The target is SH3 domain-binding glutamic acid-rich-like protein.

Target sequence: MSGKIVLYFSSASGNQEIKKQQIKIQQVLDGKKIPYTILDISSDADLRTKMRELMDDEKALPPQIFNGDQYCGNFQRFEEAIEEETLEQFLKLE

Starting nanobody, numbered sequentially rather than by an antibody scheme: QVQLQESGGGLVQPGGSLRLSCAASGTNIGSIFVGWYRQAPGKERELVASIFADGSTYYAESVEGRFTISRDNVKNTLYLQMNSLKPEDTAMYYCRDMQTQSWGQGTQVTVSS

Co-folded model of the target and the binder:
Amino acid sequence: MSGKIVLYFSSASGNQEIKKQQIKIQQVLDGKKIPYTILDISSDADLRTKMRELMDDEKALPPQIFNGDQYCGNFQRFEEAIEEETLEQFLKLE
Amino acid sequence: QVQLQESGGGLVQPGGSLRLSCAASGTNIGSIFVGWYRQAPGKERELVASIFADGSTYYAESVEGRFTISRDNVKNTLYLQMNSLKPEDTAMYYCRDMQTQSWGQGTQVTVSS
């Protein structure tokens, strides 16, 4: 589904840094009024498998950001895009 | 379809307390990622507090130590206990299912002498 931002996330991660990263992504997308969908991999193992297949990375962990099925990047790449003021390019919205 | 209804707002003096409630239907409050937002006049909505499905919590730095998020799974209700209220806490407060991105209608909190 091209043009729809998707955040793969975990609601049950034992890693508090992952939870903070997920919140930061949501806060930025909300503040910029960018619509998105959340897919929680902790509640559905098929979602984790799909995320990893789309990235071609069997070890990938959330958060991961997509535009439809196109991988945009992880939290580090997201933060870099904010700092560089290139978020729309990062999200493939331009 | 998730429906959220906030209540408990009002006028309170600085230093006072309020407890907000958010009654949920169409979902189980104990199994979702849910939180409280606020919007002050002329500002964007900001996250105040949230609770993950596993029960862990997040607080904005501006409210940490003063506000407590909790839930009652029997009543299917999310709460925000707000203590030591300040004029800068004046805002419309919203409950949000953060996964489906459903919003409540809001409840006004006004902190003024």

All structures and effects on binding here are a model's predictions, not measured results.

## Design 1

Problem: Histidine in place of Arg96, in the nanobody's CDR3 loop, gives a better predicted binder than the reference, initially the starting sequence. Agree or disagree?

Solution: Disagree; it is predicted to bind far worse. Arg96 forms a salt bridge with Asp30 on a target helix, whereas the mutant has no reliable pose. Histidine is shorter and mostly uncharged, so it probably cannot sustain that pairing.

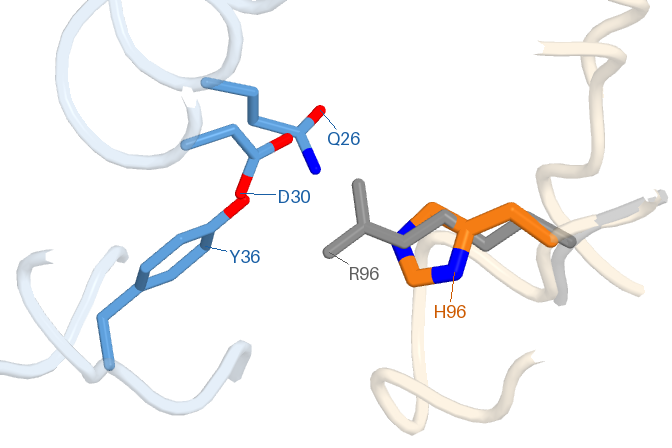
Histidine (orange) in place of Arg96 (gray), with target residues Gln26, Asp30 and Tyr36 in blue. Throughout, dashed lines are the polar contacts of just the one model drawn; a bond that most other predictions lack is treated as absent in the text.

## Design 2

Problem: What verdict would you give isoleucine in place of Phe52, in CDR2?

Solution: Unfavourable; predicted binding drops sharply. Phe52 rests against the target's Ser11, Lys19 and Ile23, and with isoleucine the model finds no convincing complex. A smaller, branched side chain probably cannot cover the same surface as a flat ring.

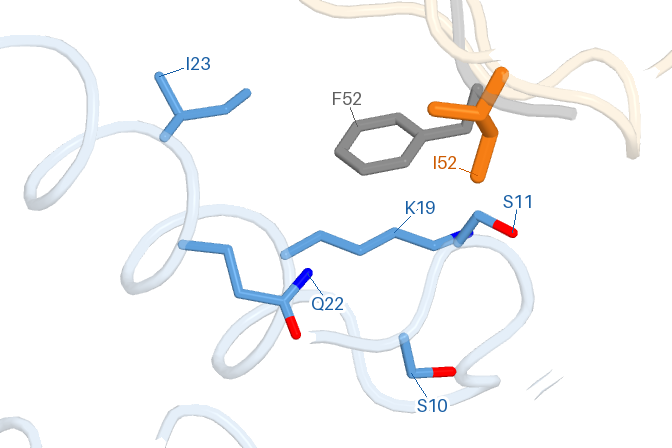
Isoleucine in place of Phe52, overlaid on the reference pose near target Ser11, Lys19 and Ile23.

## Design 3

Problem: Does valine in place of Arg96, in CDR3, sacrifice binding strength?

Solution: Yes, much of the predicted strength is sacrificed, and the binding pose becomes uncertain. Valine has neither the reach nor the charge to pair with target Asp30. Together with histidine, it suggests that this position needs a long, positive side chain.

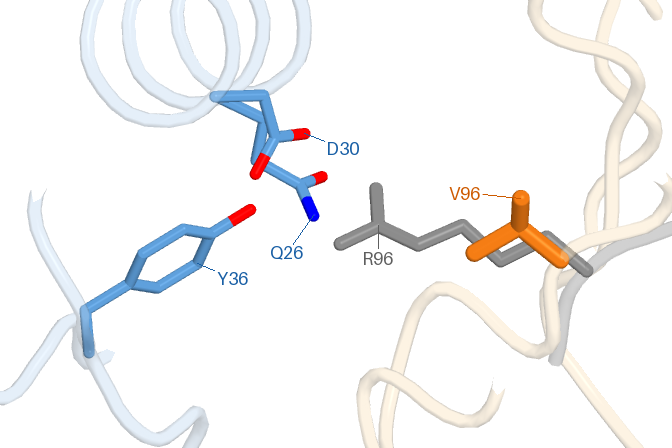
Valine in place of Arg96, with target Gln26, Asp30 and Tyr36.

## Design 4

Problem: Tyrosine in place of Asp54, in CDR2, makes a better binder than the reference. Agree or disagree?

Solution: Disagree; modelled binding is much weaker. Asp54 touches the target's Ala12 and forms a salt bridge with its Lys19. The tyrosine design cannot be placed with confidence. Lost charge is a likely cause, though the ring's bulk could also matter.

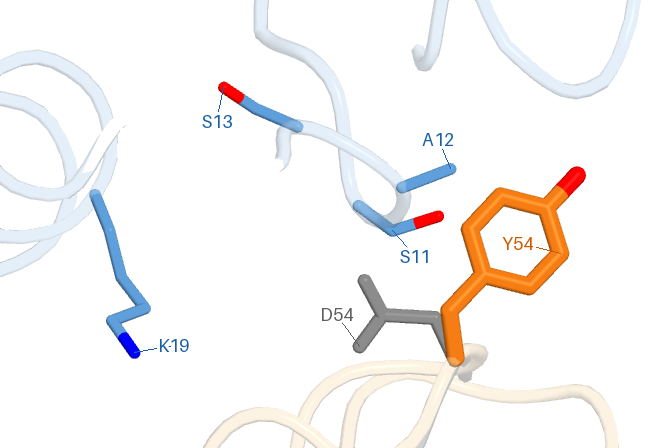
Tyrosine in place of Asp54, with target Ala12 and Lys19.

## Design 5

Problem: How would you judge methionine in place of Tyr58, in CDR2?

Solution: Neutral; predicted binding is about flat. Tyr58 leans on target Ile23, while the flexible methionine also lies along Gln16, Lys19 and Lys20 of the same helix. The wider contact brings no clear gain, perhaps because it only offsets the loss of a rigid ring. The reference keeps tyrosine.

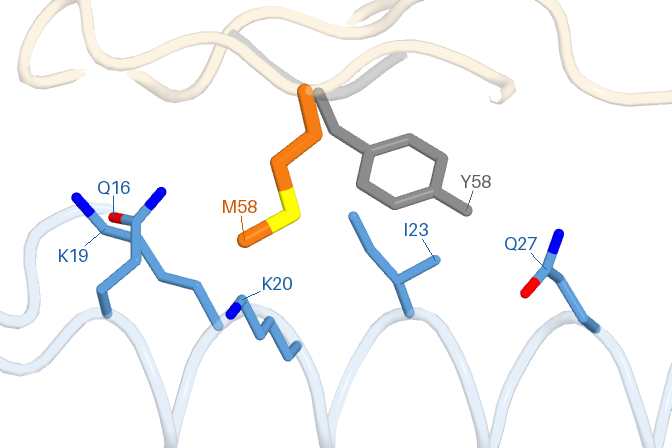
Methionine in place of Tyr58, with target Gln16, Lys19, Lys20 and Ile23.

## Design 6

Problem: Does asparagine in place of Asp54, in CDR2, cost binding strength?

Solution: Yes, the predicted cost is large, and no dependable pose emerges. Asparagine is nearly the same size and shape as aspartate but is neutral. That points to the charge pairing with target Lys19 as the main contribution of Asp54.

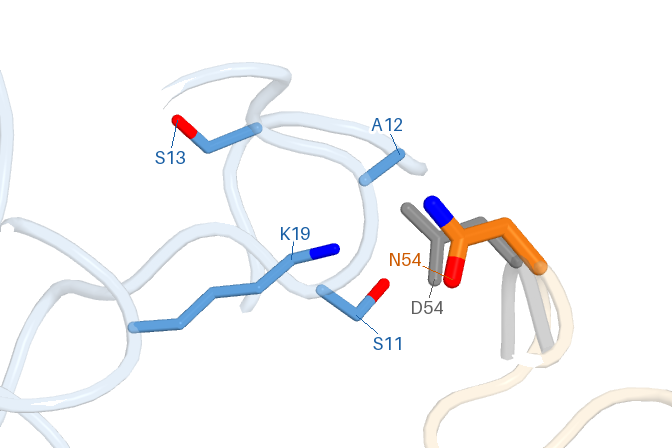
Asparagine in place of Asp54, overlaid on the reference pose near target Ala12 and Lys19.

## Design 7

Problem: Proline in place of Ala53, in CDR2, improves on the reference. Agree or disagree?

Solution: Agree, it is predicted to bind better. Alanine only grazes Ser11 in a target loop, whereas proline sits against it, although neighbouring Asp54 loses its contact with target Ala12. The proline ring may both fill the gap and steady CDR2. This design becomes the reference.

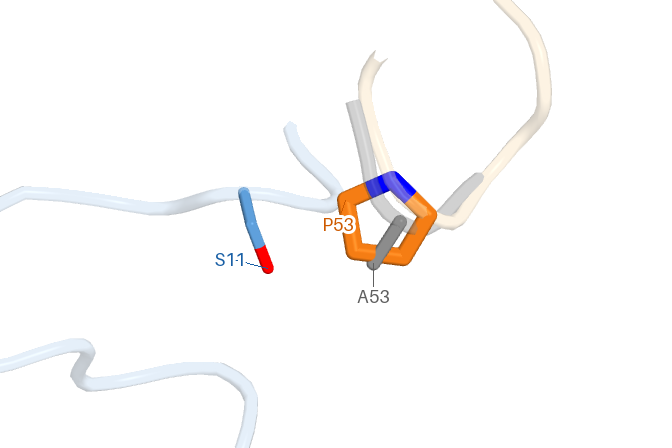
Proline in place of Ala53, with target Ser11.

## Design 8

Problem: What is your verdict on serine in place of Pro53, in CDR2?

Solution: Unfavourable; computed binding falls a long way. Serine trades packing against target Ser11 for a hydrogen bond to it. The nanobody's Asp54 regains target Ala12, and its Tyr37 bonds to target Asp30. These additions apparently cannot replace proline's fit and rigidity, so proline stays.

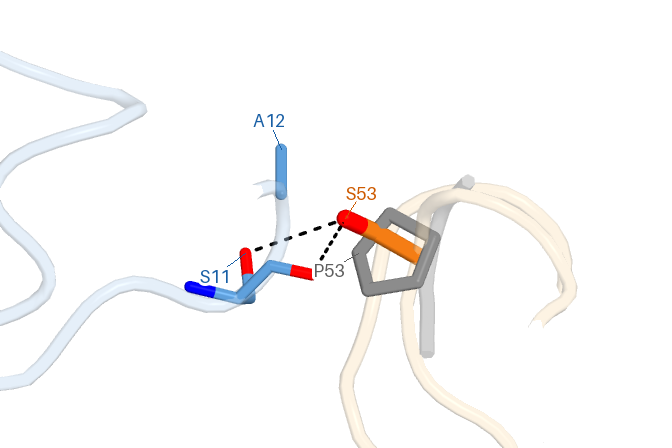
Serine in place of Pro53, with target Ser11 and Ala12.

## Design 9

Problem: Does glutamine in place of Asp54, in CDR2, give up binding strength?

Solution: Yes, the model expects a heavy loss. Glutamine lies against target Ala12 and hydrogen-bonds to its backbone, but the salt bridge with Lys19 is gone. As with tyrosine and asparagine, a neutral side chain seems a poor substitute for the acid.

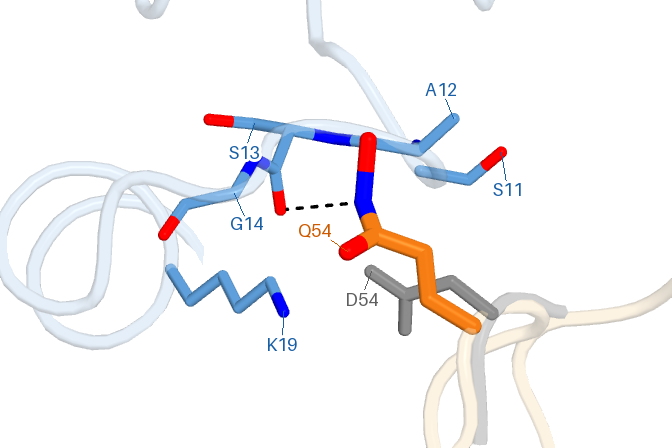
Glutamine in place of Asp54, with target Ala12 and Lys19.

## Design 10

Problem: Phenylalanine in place of Tyr58, in CDR2, gives a better binder than the reference. Agree or disagree?

Solution: Agree, predicted binding improves. The ring keeps target Ile23 and now also meets Lys19 and Lys20, while the nanobody's Ser56 settles against Lys19. Lysine's stem is hydrocarbon, and removing the hydroxyl may let the ring nestle there while keeping a rigidity that methionine lacks. Phe58 joins Pro53 in the reference.

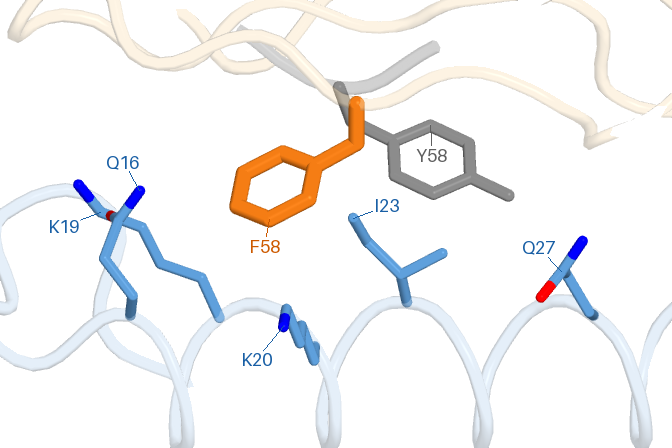
Phenylalanine in place of Tyr58, with target Lys19, Lys20 and Ile23.

## Design 11

Problem: What verdict does leucine in place of Met98, in CDR3, deserve?

Solution: Unfavourable; predicted binding is far lower. Both residues make a backbone hydrogen bond with target Gln26. Elsewhere, the nanobody's Tyr37 gains a hydrogen bond and packing with target Asp30, and its Gln101 meets Ile38, while its Ser56 stops packing against Lys19. These shifts do not explain so large a drop. Methionine is retained.

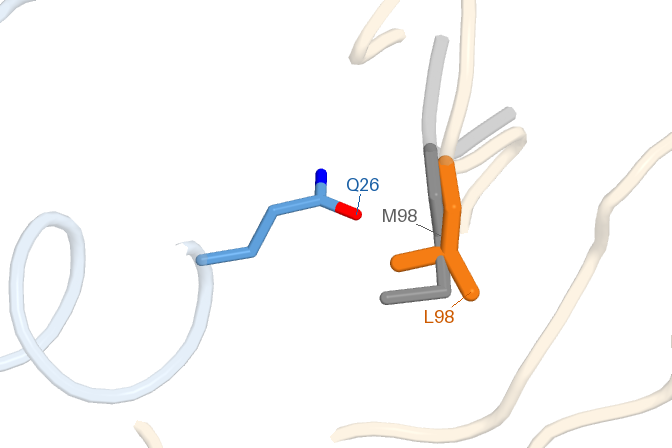
Leucine in place of Met98, with target Gln26.

## Design 12

Problem: Does threonine in place of Ser56, in CDR2, sacrifice binding strength?

Solution: No, predicted strength is roughly preserved. Serine hydrogen-bonds to target Gln16 and Lys19 and rests against the lysine, whereas threonine keeps only the packing. Those bonds may be worth little, or the added methyl group may compensate. With no clear gain, the reference keeps serine.

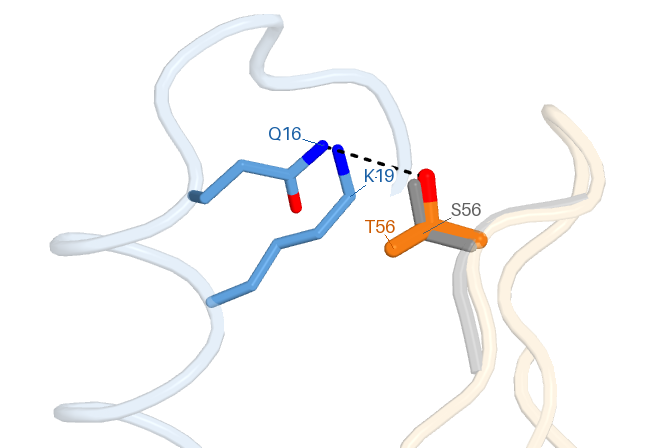
Threonine in place of Ser56, with target Gln16 and Lys19.

## Design 13

Problem: Serine in place of Gln99, in CDR3, beats the reference. Agree or disagree?

Solution: Disagree; it is expected to bind much more weakly. Gln99 lies against Phe9 and hydrogen-bonds to Asp40, both on target strands. Serine keeps the Phe9 contact but seems too short to reach Asp40. The nanobody's Gln101 also loses its hydrogen bond to the backbone of target Tyr36, which may add to the damage.

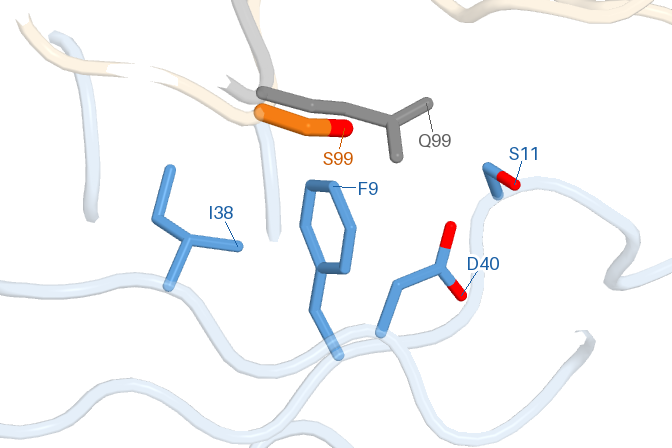
Serine in place of Gln99, with target Phe9 and Asp40.

## Design 14

Problem: How would you rate threonine in place of Phe52, in CDR2?

Solution: Unfavourable; modelled binding plunges, leaving no trustworthy pose. Threonine is probably too small to span target Ser11, Lys19 and Ile23 as the ring does. Since nonpolar isoleucine also fares badly, size and shape seem to matter more than polarity.

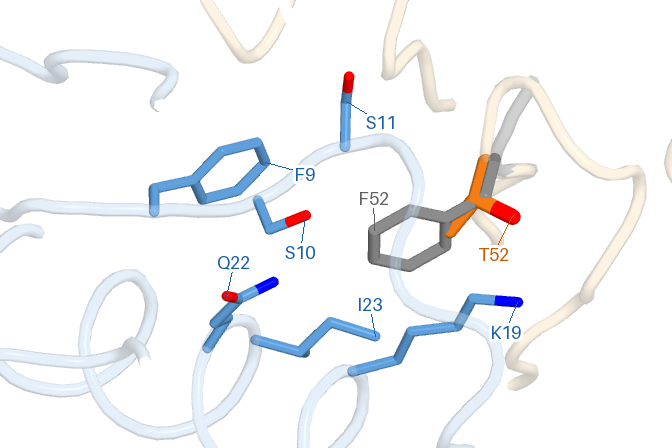
Threonine in place of Phe52, overlaid on the reference pose near target Ser11, Lys19 and Ile23.

## Design 15

Problem: Does leucine in place of Phe58, in CDR2, cost binding strength?

Solution: Yes, predicted strength falls steeply. Leucine still touches target Lys19, Lys20 and Ile23, but contacts vanish elsewhere: the nanobody's Leu47 leaves Gln27, its Ser56 no longer packs against Lys19, and its Gln99 loses the bond to Asp40. A short, branched side chain may seat the whole nanobody less well than a ring or the longer methionine.

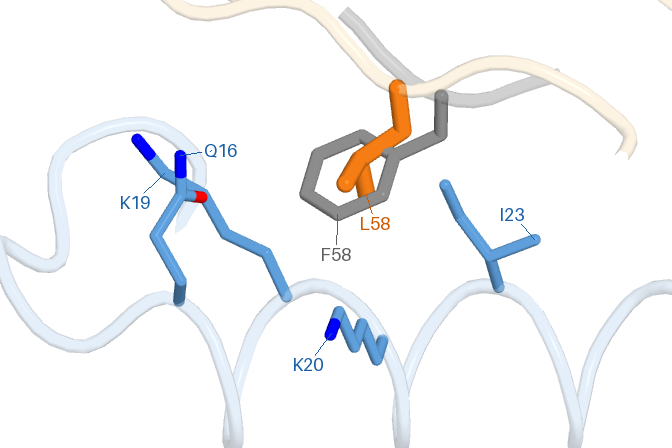
Leucine in place of Phe58, with target Lys19, Lys20 and Ile23.

## Design 16

Problem: Alanine in place of Gln99, in CDR3, yields a better binder than the reference. Agree or disagree?

Solution: Disagree; computed binding is far worse. Alanine still touches target Phe9 but cannot bond to Asp40, and a new hydrogen bond from the nanobody's Tyr37 to target Asp30 does not rescue it. Serine and alanine both lose Asp40, suggesting that glutamine's long polar reach is what counts.

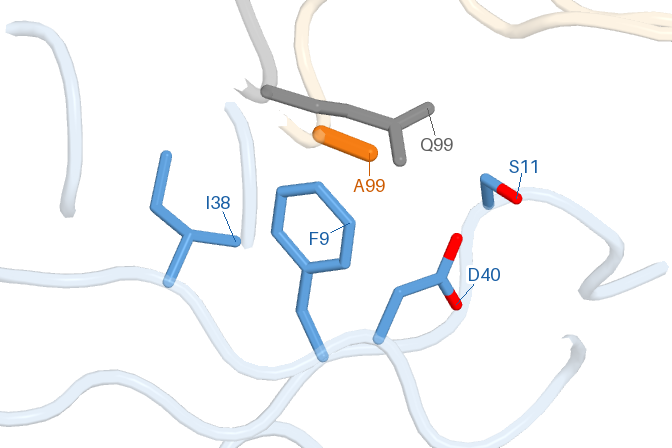
Alanine in place of Gln99, with target Phe9 and Asp40.

## Design 17

Problem: What verdict would you give tyrosine in place of Phe52, in CDR2?

Solution: Favourable; predicted binding goes up. Tyrosine keeps the ring's contacts with target Ser11, Lys19 and Ile23, extends to Phe9, and hydrogen-bonds to Gln22 and the backbone of Lys19. The added hydroxyl probably helps because it finds polar partners here without giving up aromatic packing. The mutation is kept.

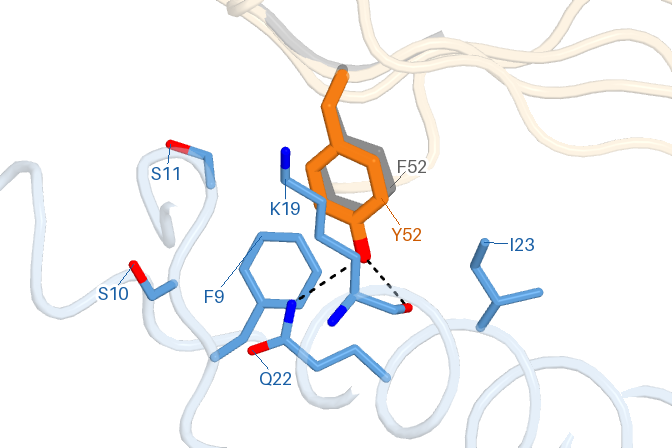
Tyrosine in place of Phe52, with target Phe9, Ser11, Lys19, Gln22 and Ile23.

## What the target wants

The best design carries Tyr52, Pro53 and Phe58, all in CDR2. It has a confidently modelled interface and is predicted to bind far better than the starting nanobody.

Final sequence: QVQLQESGGGLVQPGGSLRLSCAASGTNIGSIFVGWYRQAPGKERELVASIYPDGSTFYAESVEGRFTISRDNVKNTLYLQMNSLKPEDTAMYYCRDMQTQSWGQGTQVTVSS

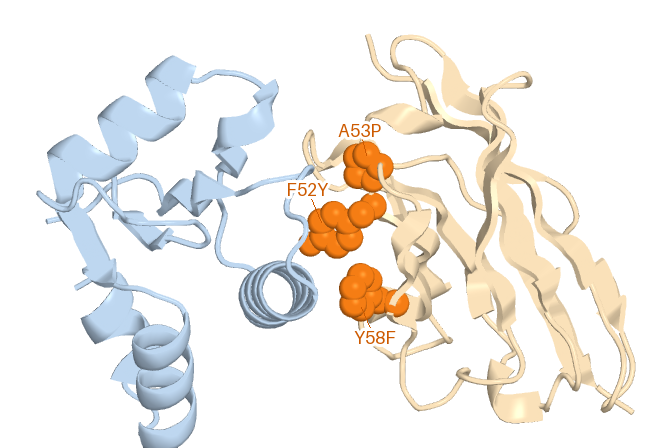
The final complex, with the target in pale blue, the nanobody in pale orange and the mutated side chains as orange spheres.

The predictions favour aromatic rings against the target helix bearing Lys19 and Ile23: tyrosine at nanobody position 52, where hydrogen-bond partners are available, and phenylalanine at 58. They favour proline at 53, against target Ser11. Around this packing, they call for acidic Asp54 opposite target Lys19, basic Arg96 opposite Asp30, and the long, polar Gln99 reaching Asp40. Methionine is preferred to leucine at 98 for unclear reasons, while 56 accepts serine or threonine.

The nanobody's Phe33 also packs against target Phe9 and Ile23, its Glu44 pairs with Lys33, its Leu47 meets Gln27, and its Gln101 holds Tyr36, but no mutation tests these positions.

The predictions argue against neutralising 54 or 96, shortening 99, putting serine at 53, or replacing the rings at 52 and 58 with smaller, branched side chains. New contacts alone are a poor guide, since several designs gain hydrogen bonds and are still predicted to bind much worse.